Researcher: An aspartate sits at the start of an acidic loop on our target, an ArsC family protein from the Terrabacteria group, and a nanobody is placed against it.

The target sequence is: MRILIGLKRCSTCKNVEKILKDKNLVYEYREIDKHRPTKDELSAWAKNYGVPLSKLFNTSGVIYREQHLAERRKSMSEDEQIELLAGNGMLVKRPILLSDEPGEPSILVGRDISKKIDAANAVSTAKN

The starting nanobody is: QVQLQESGGGLVQSGGSLRLSCAASRNISSLFSIGWYRQAPGNQRELVASIIAGVTIHYVDSVKGRFTISRDIAENTVYLQMNSLNPEDTAVYYCKGNLRRGGVETEYWGKGTQVTVSS

Backbone model:
């Protein structure tokens, strides 16, 4: 099973969708602005599955800049940062790919998705 | 090794409800994913509902709003509450777990439980 969490109008999200579709990889789509990542999800990704909090922030976004989060995060605890992310899905980096498929990474964020999916498929194709 | 055992299947009238249980032989919170699949005769096994990455719940569109997946960590049990059943829900329901530890990936399947929805 694959869950792609993203924004339909986002170019990076569209590119990942194209890659998955071109490779005939089945996935479910979750709209990050309608079904935002919860506090429990963000906490699990960061604390249990090793996703750095710095990778979970949409640092190129308007909200990130207007709220001065590059500076403010320096004085925030991990739990405070998770609360910020849970409060606004547009603050969360997109896309995010969750996968339990054999040979695929468990959680990928942003441009790492296309790189790692290509690498996984290249290895599989070479063996067959 | 994880052993999974389904129970709670049976015959029910259309519009009725059933609750499926999947008892696990070890701590279900250690699984990367655990969930329910179903297979009708002549069809491929399909996802119904899953808990992935420890806490993320997903439902396929055909069951959204009718089915609820939940778990009891203390009892090592995952549940599927099935409401507003229709004959198209008739299938063998399987519990599946995925363990990911130390670079090892292992899938576990239960033996399945039959759900039959009469018109």
């Amino acid at each position: 099973m694959r869950i792609l969490i993203g924004l339909k109008r986002c170019s990076t999200c569209k590119n990942v969708e194209k890659i998955l579709k071109d490779k005939n990889l089945v996935y479910e789509y979750r709209e990050i602005d309608k079904h935002r990542p919860t506090k429990d999800e963000l906490s699990a990704w960061a604390k249990n599955y090793g996703v750095p909090l710095s990778k979970l922030f949409n640092t190129s976004g308007v909200i990130y800049r207007e709220q001065h989060l590059a500076e403010r995060r320096k004085s925030m605890s991990e739990d405070e940062q998770i609360e910020l992310l849970a409060g606004n899905g547009m603050l969360v980096k997109r896309p995010i790919l969750l996968s339990d498929e054999p040979g695929e990474p468990s959680i990928l964020v942003g441009r790492d998705i296309s790189k790692k999916i290509d690498a996984a498929n290249a290895v599989s194709t070479a063996k067959n | 090794q994880v052993q999974l055992q389904e129970s709670g299947g049976g015959l029910v009238q259309s519009g009725g409800s059933l609750r499926l249980s999947c008892a696990a032989s070890r701590n279900i919170s250690s699984l990367f994913s655990i969930g329910w699949y179903r297979q009708a005769p002549g069809n491929q096994r399909e996802l119904v509902a899953s808990i992935i990455a420890g806490v993320t719940i997903h439902y396929v569109d055909s069951v959204k709003g009718r089915f609820t997946i939940s778990r009891d960590i203390a009892e090592n049990t995952v549940y599927l509450q099935m409401n507003s059943l229709n004959p198209e829900d008739t299938a063998v329901y399987y519990c599946k777990g995925n363990l990911r530890r130390g670079g090892v990936e292992t899938e576990y399947w239960g033996k399945g439980t039959q759900v039959t929805v009469s018109s």

Numbering runs sequentially along each chain, not by an antibody scheme. What does the site look like?

Modeller: The aspartate is target D100, and its loop runs to S106. Nearby are Y49, a helix bearing E41, A44, W45 and N48, and a hydrophobic patch of M1, I3 and L98. Binder S33, N98 and R100 hydrogen bond to the aspartate, while CDR2 covers the patch. All structures and binding effects here are computed predictions, not experimental measurements.

Researcher: Taking that design as the baseline, what about A to R at position 53, in CDR2? The alanine grazes target A44, W45 and Y49.

Modeller: The change is predicted to be very harmful, and no reliable pose emerges. A long, charged side chain probably finds no room beside those rings.

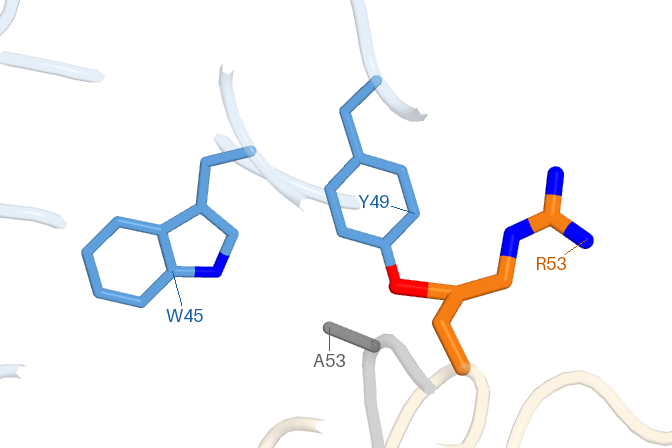
A to R at binder position 53 near target W45 and Y49, with the old side chain gray, the new one orange and target residues blue. Throughout, dashed lines are the polar contacts of just the one model drawn; the text follows the consensus of the predictions, so the two can differ.

Researcher: And E to R at position 105, in CDR3? The glutamate rests on target P102 and hydrogen bonds to the G103 backbone.

Modeller: That is predicted to be harmless, with no real gain, so the baseline stays. The arginine bonds to the backbone of target E101 and E104, but binder R100 loses its backbone bonds to target S99 and D100, and binder F32 leaves S99. Gains and losses may cancel.

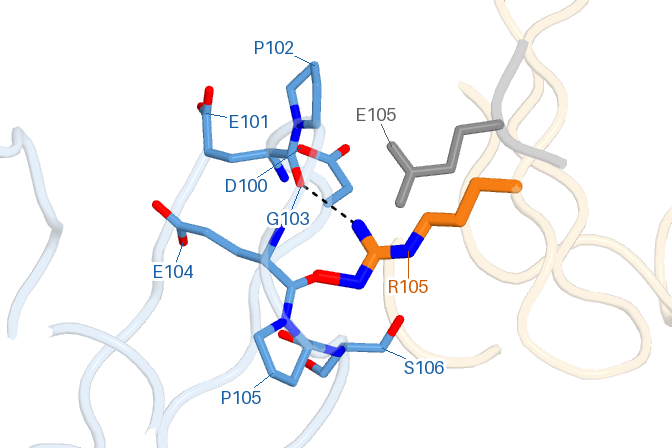
E to R at position 105, with the target loop from D100 to S106.

Researcher: Take F to M at position 32 with H to N at 58. In CDR1, F32 lies against target Y49, S99, D100 and S106; in CDR2, H58 meets target I3 and E28.

Modeller: Together they are predicted to be severely harmful, leaving the placement uncertain. Losing both rings may remove support, but neither change can be blamed alone.

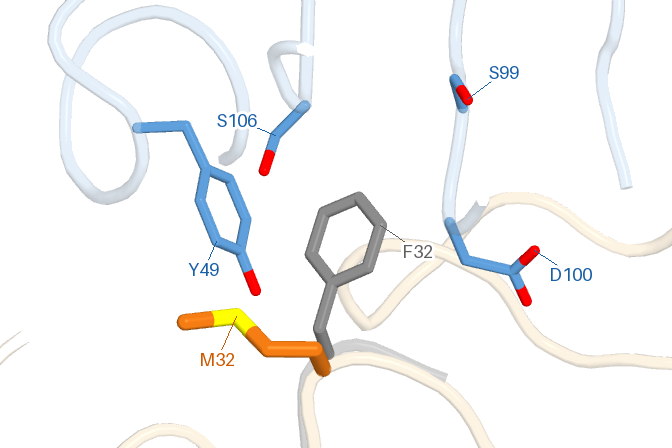
F to M at position 32, laid onto the baseline pose, with target Y49, S99, D100 and S106.

Researcher: What about F to R at position 32 and H to P at 58, replacing the same residues with the same contacts?

Modeller: This pair is predicted to be helpful and becomes the baseline. R32 stays against target D100 and S106 and bonds to the backbone of E101 and E104, while P58 only brushes target E28. The pose shifts: the backbones of binder S29 and L31 now bond to target Y49, and that of A53 to W45. Binder S50 leaves target M1, and T56 leaves E41 and L98. Arginine plausibly suits the acidic loop, though proline may share the credit.

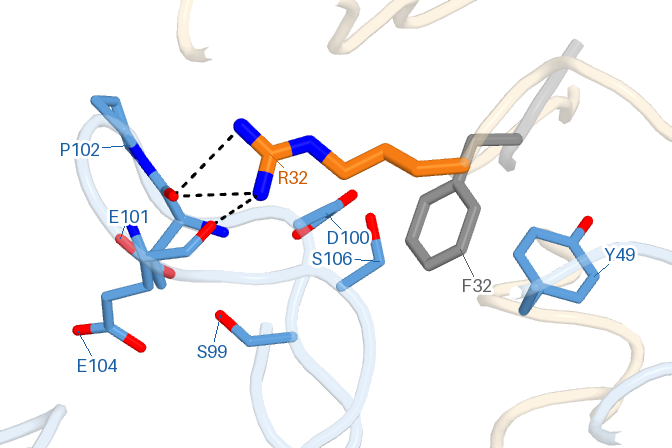
F to R at position 32, with target Y49, D100, E101, E104 and S106.

Researcher: Consider S to Y at position 29. This CDR1 serine touches target N48, and its backbone bonds to Y49.

Modeller: The tyrosine is predicted to be helpful, and it joins the baseline. It keeps the backbone bond, spreads over target A44, N48 and Y49, and hydrogen bonds to D40. The ring likely covers helix surface that serine cannot reach.

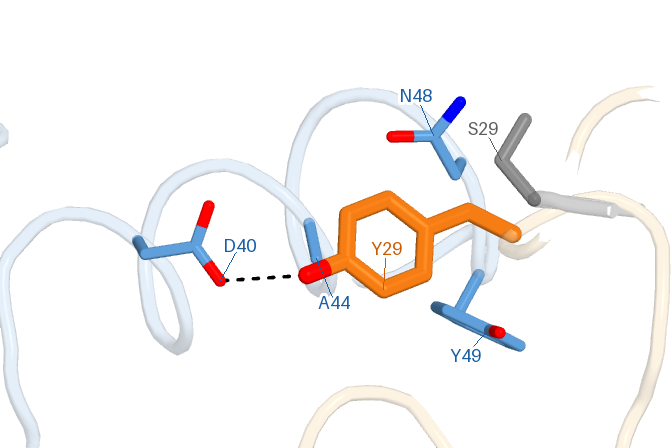
S to Y at position 29, with target D40, A44, N48 and Y49.

Researcher: How about A to P at position 53 with N to Q at 98? A53 now sits against target Y49, its backbone bonded to W45. Binder N98, in CDR3, scarcely reaches target D100.

Modeller: The mutant is predicted to be very harmful and has no dependable pose. Proline might distort the backbone that meets W45, though the glutamine could also contribute.

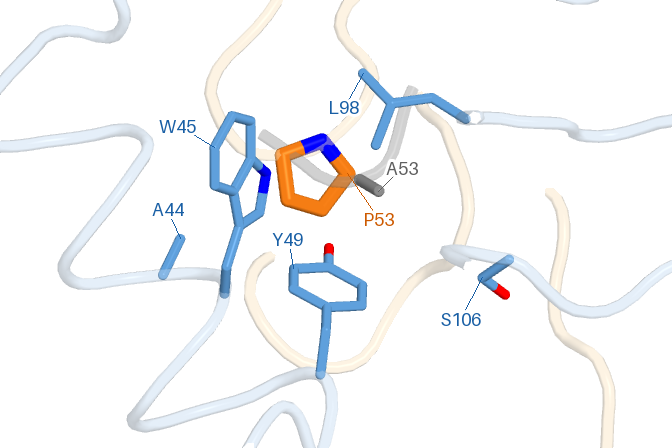
A to P at position 53, laid onto the baseline pose, with target A44, W45 and Y49.

Researcher: Suppose we make Y to T at position 29 and G to D at 54. Y29 has those contacts with target D40, A44, N48 and Y49; G54, in CDR2, skims target E41 and Y49.

Modeller: Combined, they are predicted to be strongly harmful, with no trustworthy placement. Threonine gives up the ring and aspartate puts an acid near E41, so either could be responsible.

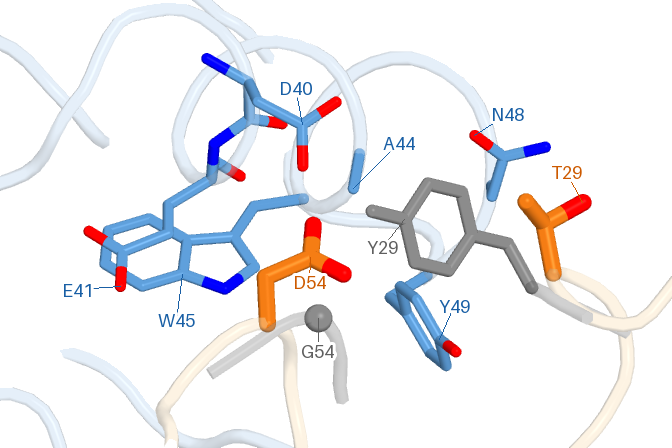
Y to T at position 29 and G to D at 54, laid onto the baseline pose, with target D40, E41, A44, N48 and Y49.

Researcher: And V to T at position 55 with P to S at 58? In CDR2, V55 nestles against target E41, W45 and L98, and P58 against E28.

Modeller: That combination is predicted to be very harmful. T55 touches target D40 and E41 but leaves W45 and L98, while S58 meets M1 and bonds to E28. Binder R32 swaps bonding partners, and Y29 stops packing against target Y49. The new polar contacts seem a poor trade for hydrophobic ones, though the two changes are not separated.

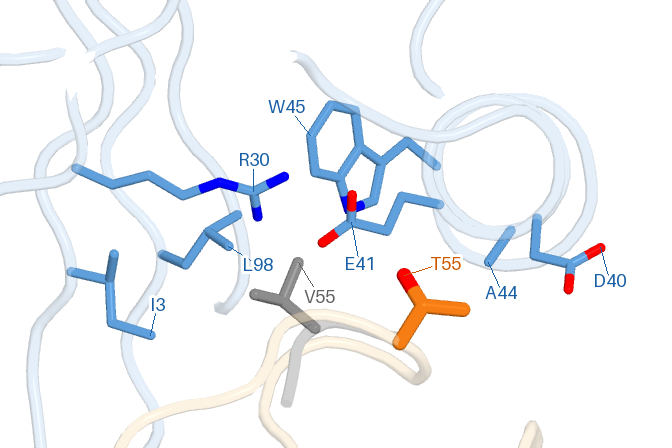
V to T at position 55, with target D40, E41, W45 and L98.

Researcher: What of I to T at position 57 and N to D at 98? I57, in CDR2, contacts target M1 and I3, and binder N98 is just within reach of target D100.

Modeller: They are predicted to be helpful, and both are carried forward. T57 keeps only M1, binder D98 sits near the like charge of target D100, and binder R100 gains contact with target P105. These contacts do not readily explain the improvement, and neither change is isolated.

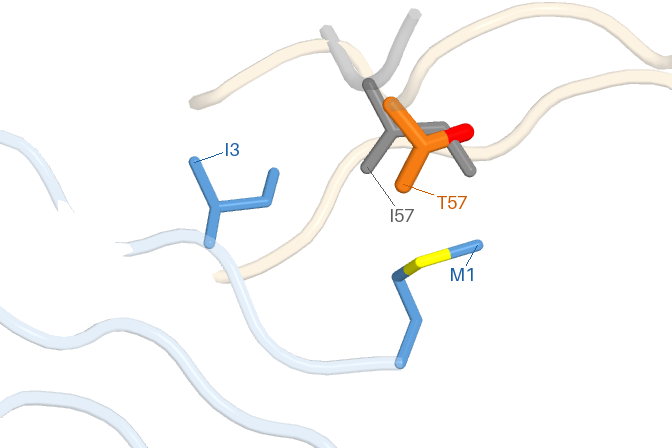
I to T at position 57, with target M1 and I3.

Researcher: Consider Y to R at position 29 with P to F at 58. Y29 covers target A44, N48 and Y49, with its backbone bond to Y49, and P58 rests on E28.

Modeller: This mutant is predicted to be harmful. R29 hardly reaches target N48, although F58 contacts M1 and E28. Binder L31 loses its bond to target Y49, and A53 its packing there. A looser hold on Y49 may be the cost, whichever change causes it.

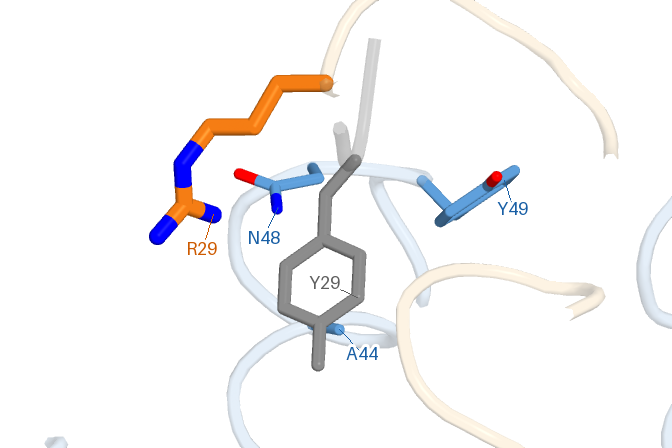
Y to R at position 29, with target A44, N48 and Y49.

Researcher: How does R to H at position 32 fare with I to F at 52? R32 bonds to the backbone of target D100, E101 and E104. I52, in CDR2, lies on target M1, L98, S99 and D100.

Modeller: The pair is predicted to be severely harmful, and the pose is unresolved. Histidine may be too short for those bonds, or phenylalanine too bulky for the patch.

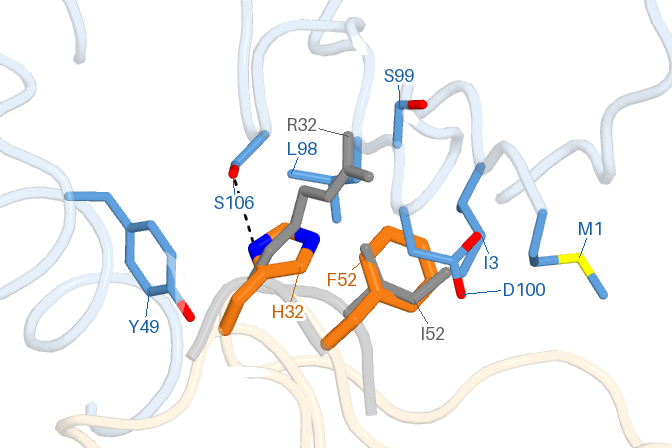
R to H at position 32 and I to F at 52, laid onto the baseline pose, with target M1, L98, S99, D100 and S106.

Researcher: And I to F at position 28, a CDR1 residue that only grazes target Y49?

Modeller: It is predicted to be very harmful. The phenylalanine makes no more contact, while binder Y29 loses its backbone bond to target Y49 and binder R100 leaves target P105. The effect seems indirect, perhaps through the shape of CDR1.

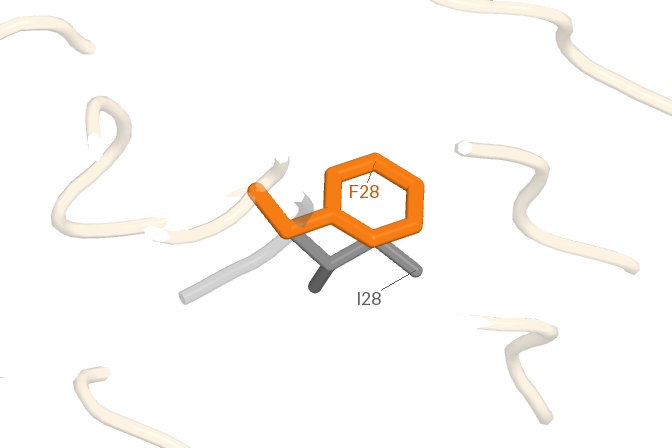
I to F at position 28, with no target residue close enough to be drawn.

Researcher: Take I to R at position 52 and A to W at 53. I52 lies on target M1, L98, S99 and D100, and A53 meets W45 and Y49.

Modeller: These are predicted to be strongly harmful, yielding no credible pose. Charge on a hydrophobic patch and bulk in a tight space are both plausible causes.

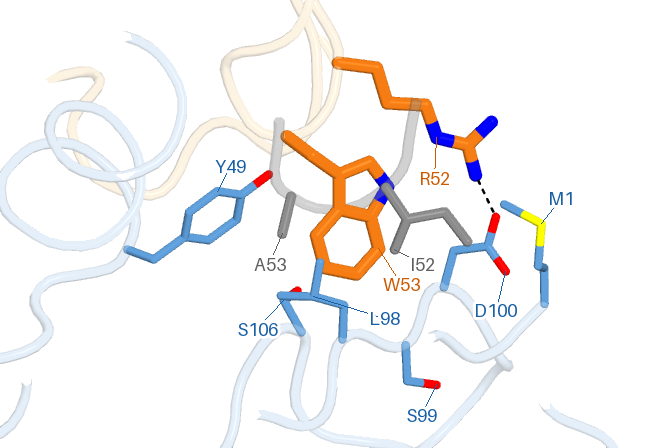
I to R at position 52 and A to W at 53, laid onto the baseline pose, with target M1, Y49, L98 and D100.

Researcher: What about S to N at position 33 with A to G at 53? S33, in CDR1, touches and bonds to target D100; A53 has its W45 bond and Y49 contact.

Modeller: The mutant is predicted to be very harmful. N33 keeps the serine's contacts, and G53 keeps the W45 bond but loses Y49. Binder R32 trades its backbone bond from target D100 to S99 and leaves S106. The missing methyl may matter, or asparagine may crowd R32.

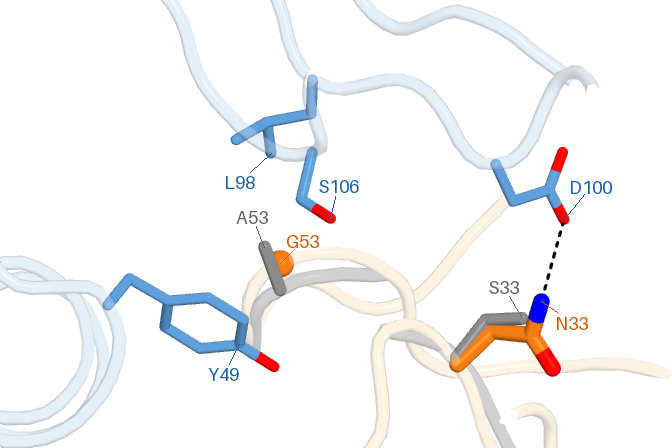
S to N at position 33 and A to G at 53, with target Y49, L98, D100 and S106.

Researcher: And G to Y at position 54, where the glycine skims target E41 and Y49?

Modeller: Tyrosine there is predicted to be very harmful, even though it lies against target D40, E41 and A44. The contacts do not explain this; the CDR2 turn may need glycine's backbone freedom.

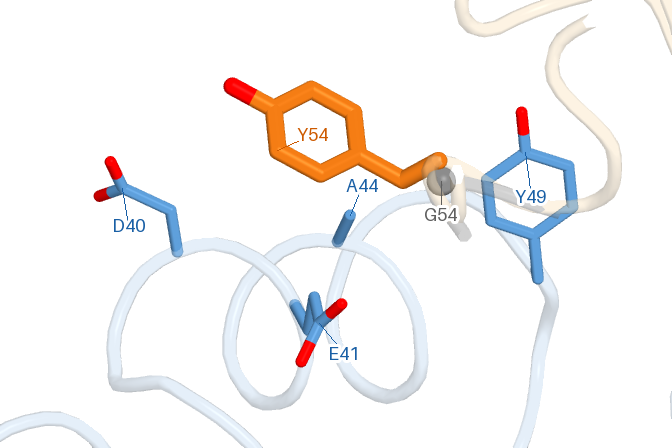
G to Y at position 54, with target D40, E41, A44 and Y49.

Researcher: Suppose R to D at binder position 100, in CDR3, where the arginine leans on target P105.

Modeller: That change is predicted to be harmful. The aspartate makes no lasting contact with the target. It is probably too short, and it reverses a positive charge beside an acidic loop.

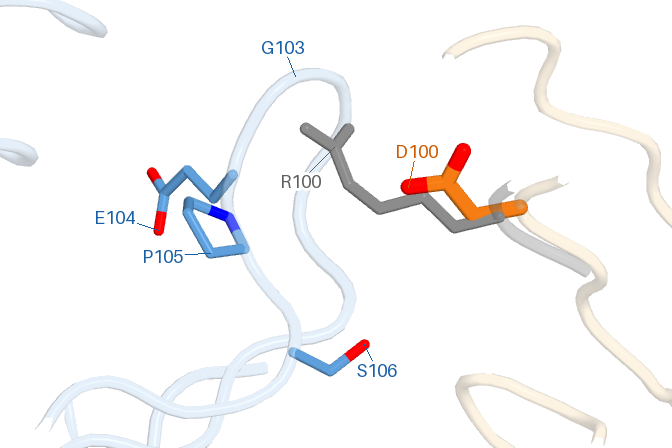
R to D at binder position 100, with target G103, E104, P105 and S106.

Researcher: What about A to R at position 53 with D to G at 98? A53 meets target W45 and Y49, and binder D98 lies near target D100.

Modeller: The pair is predicted to be severely harmful, with no settled pose. Arginine alone does the same in the starting design, so it may suffice here; the glycine's effect is unknown.

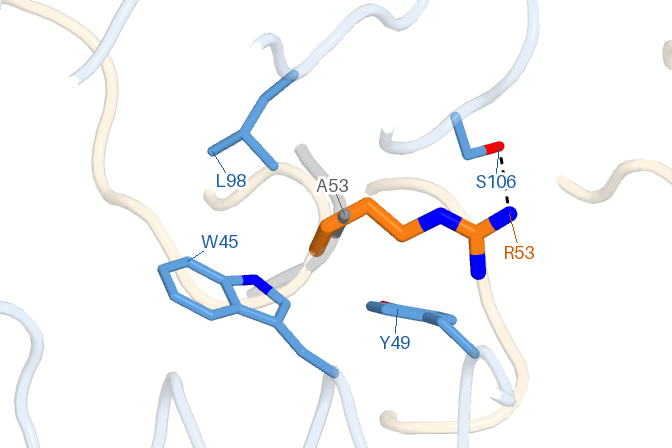
A to R at position 53, with target W45, Y49, L98 and S106.

Researcher: Which design comes out best?

Modeller: The baseline carrying Y29, R32, T57, P58 and D98. Its modelled interface is confident, and it is predicted to be far better than the start.

Its sequence is: QVQLQESGGGLVQSGGSLRLSCAASRNIYSLRSIGWYRQAPGNQRELVASIIAGVTTPYVDSVKGRFTISRDIAENTVYLQMNSLNPEDTAVYYCKGDLRRGGVETEYWGKGTQVTVSS

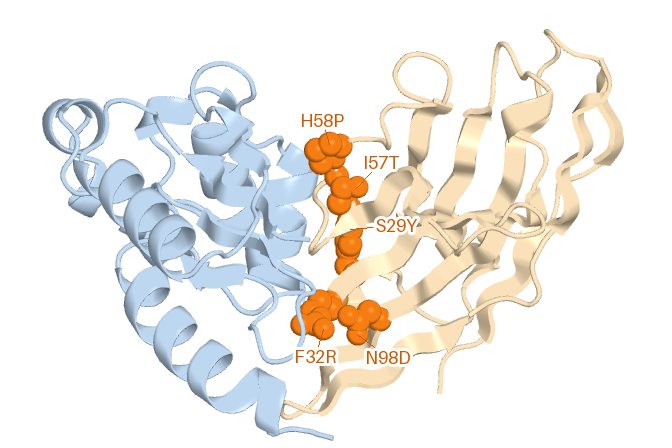
The final complex, with the target pale blue, the binder pale orange and the changed side chains as orange spheres.

Researcher: So what does this target want from a binder?

Modeller: The predictions favor a hold on three areas. At the acidic loop, they favor a long, positive hydrogen bond donor at binder position 32, a small polar S33 against target D100, and arginine at binder position 100. Position 105 accepts either charge.

Around target W45 and Y49, they favor tyrosine at 29, backbone bonds from 29, 31 and 53, and small residues in the CDR2 turn: alanine at 53 and glycine at 54. Over target M1, I3 and L98, they favor the medium-sized hydrophobic I52 and V55. The evidence for 32, 33, 52 and 55 comes from paired changes, as does that for T57, P58 and D98, so it is less certain.

Avoid bulk at 53 or 54, phenylalanine at 28, an acid at binder position 100, and changes that loosen the modelled hold on target Y49.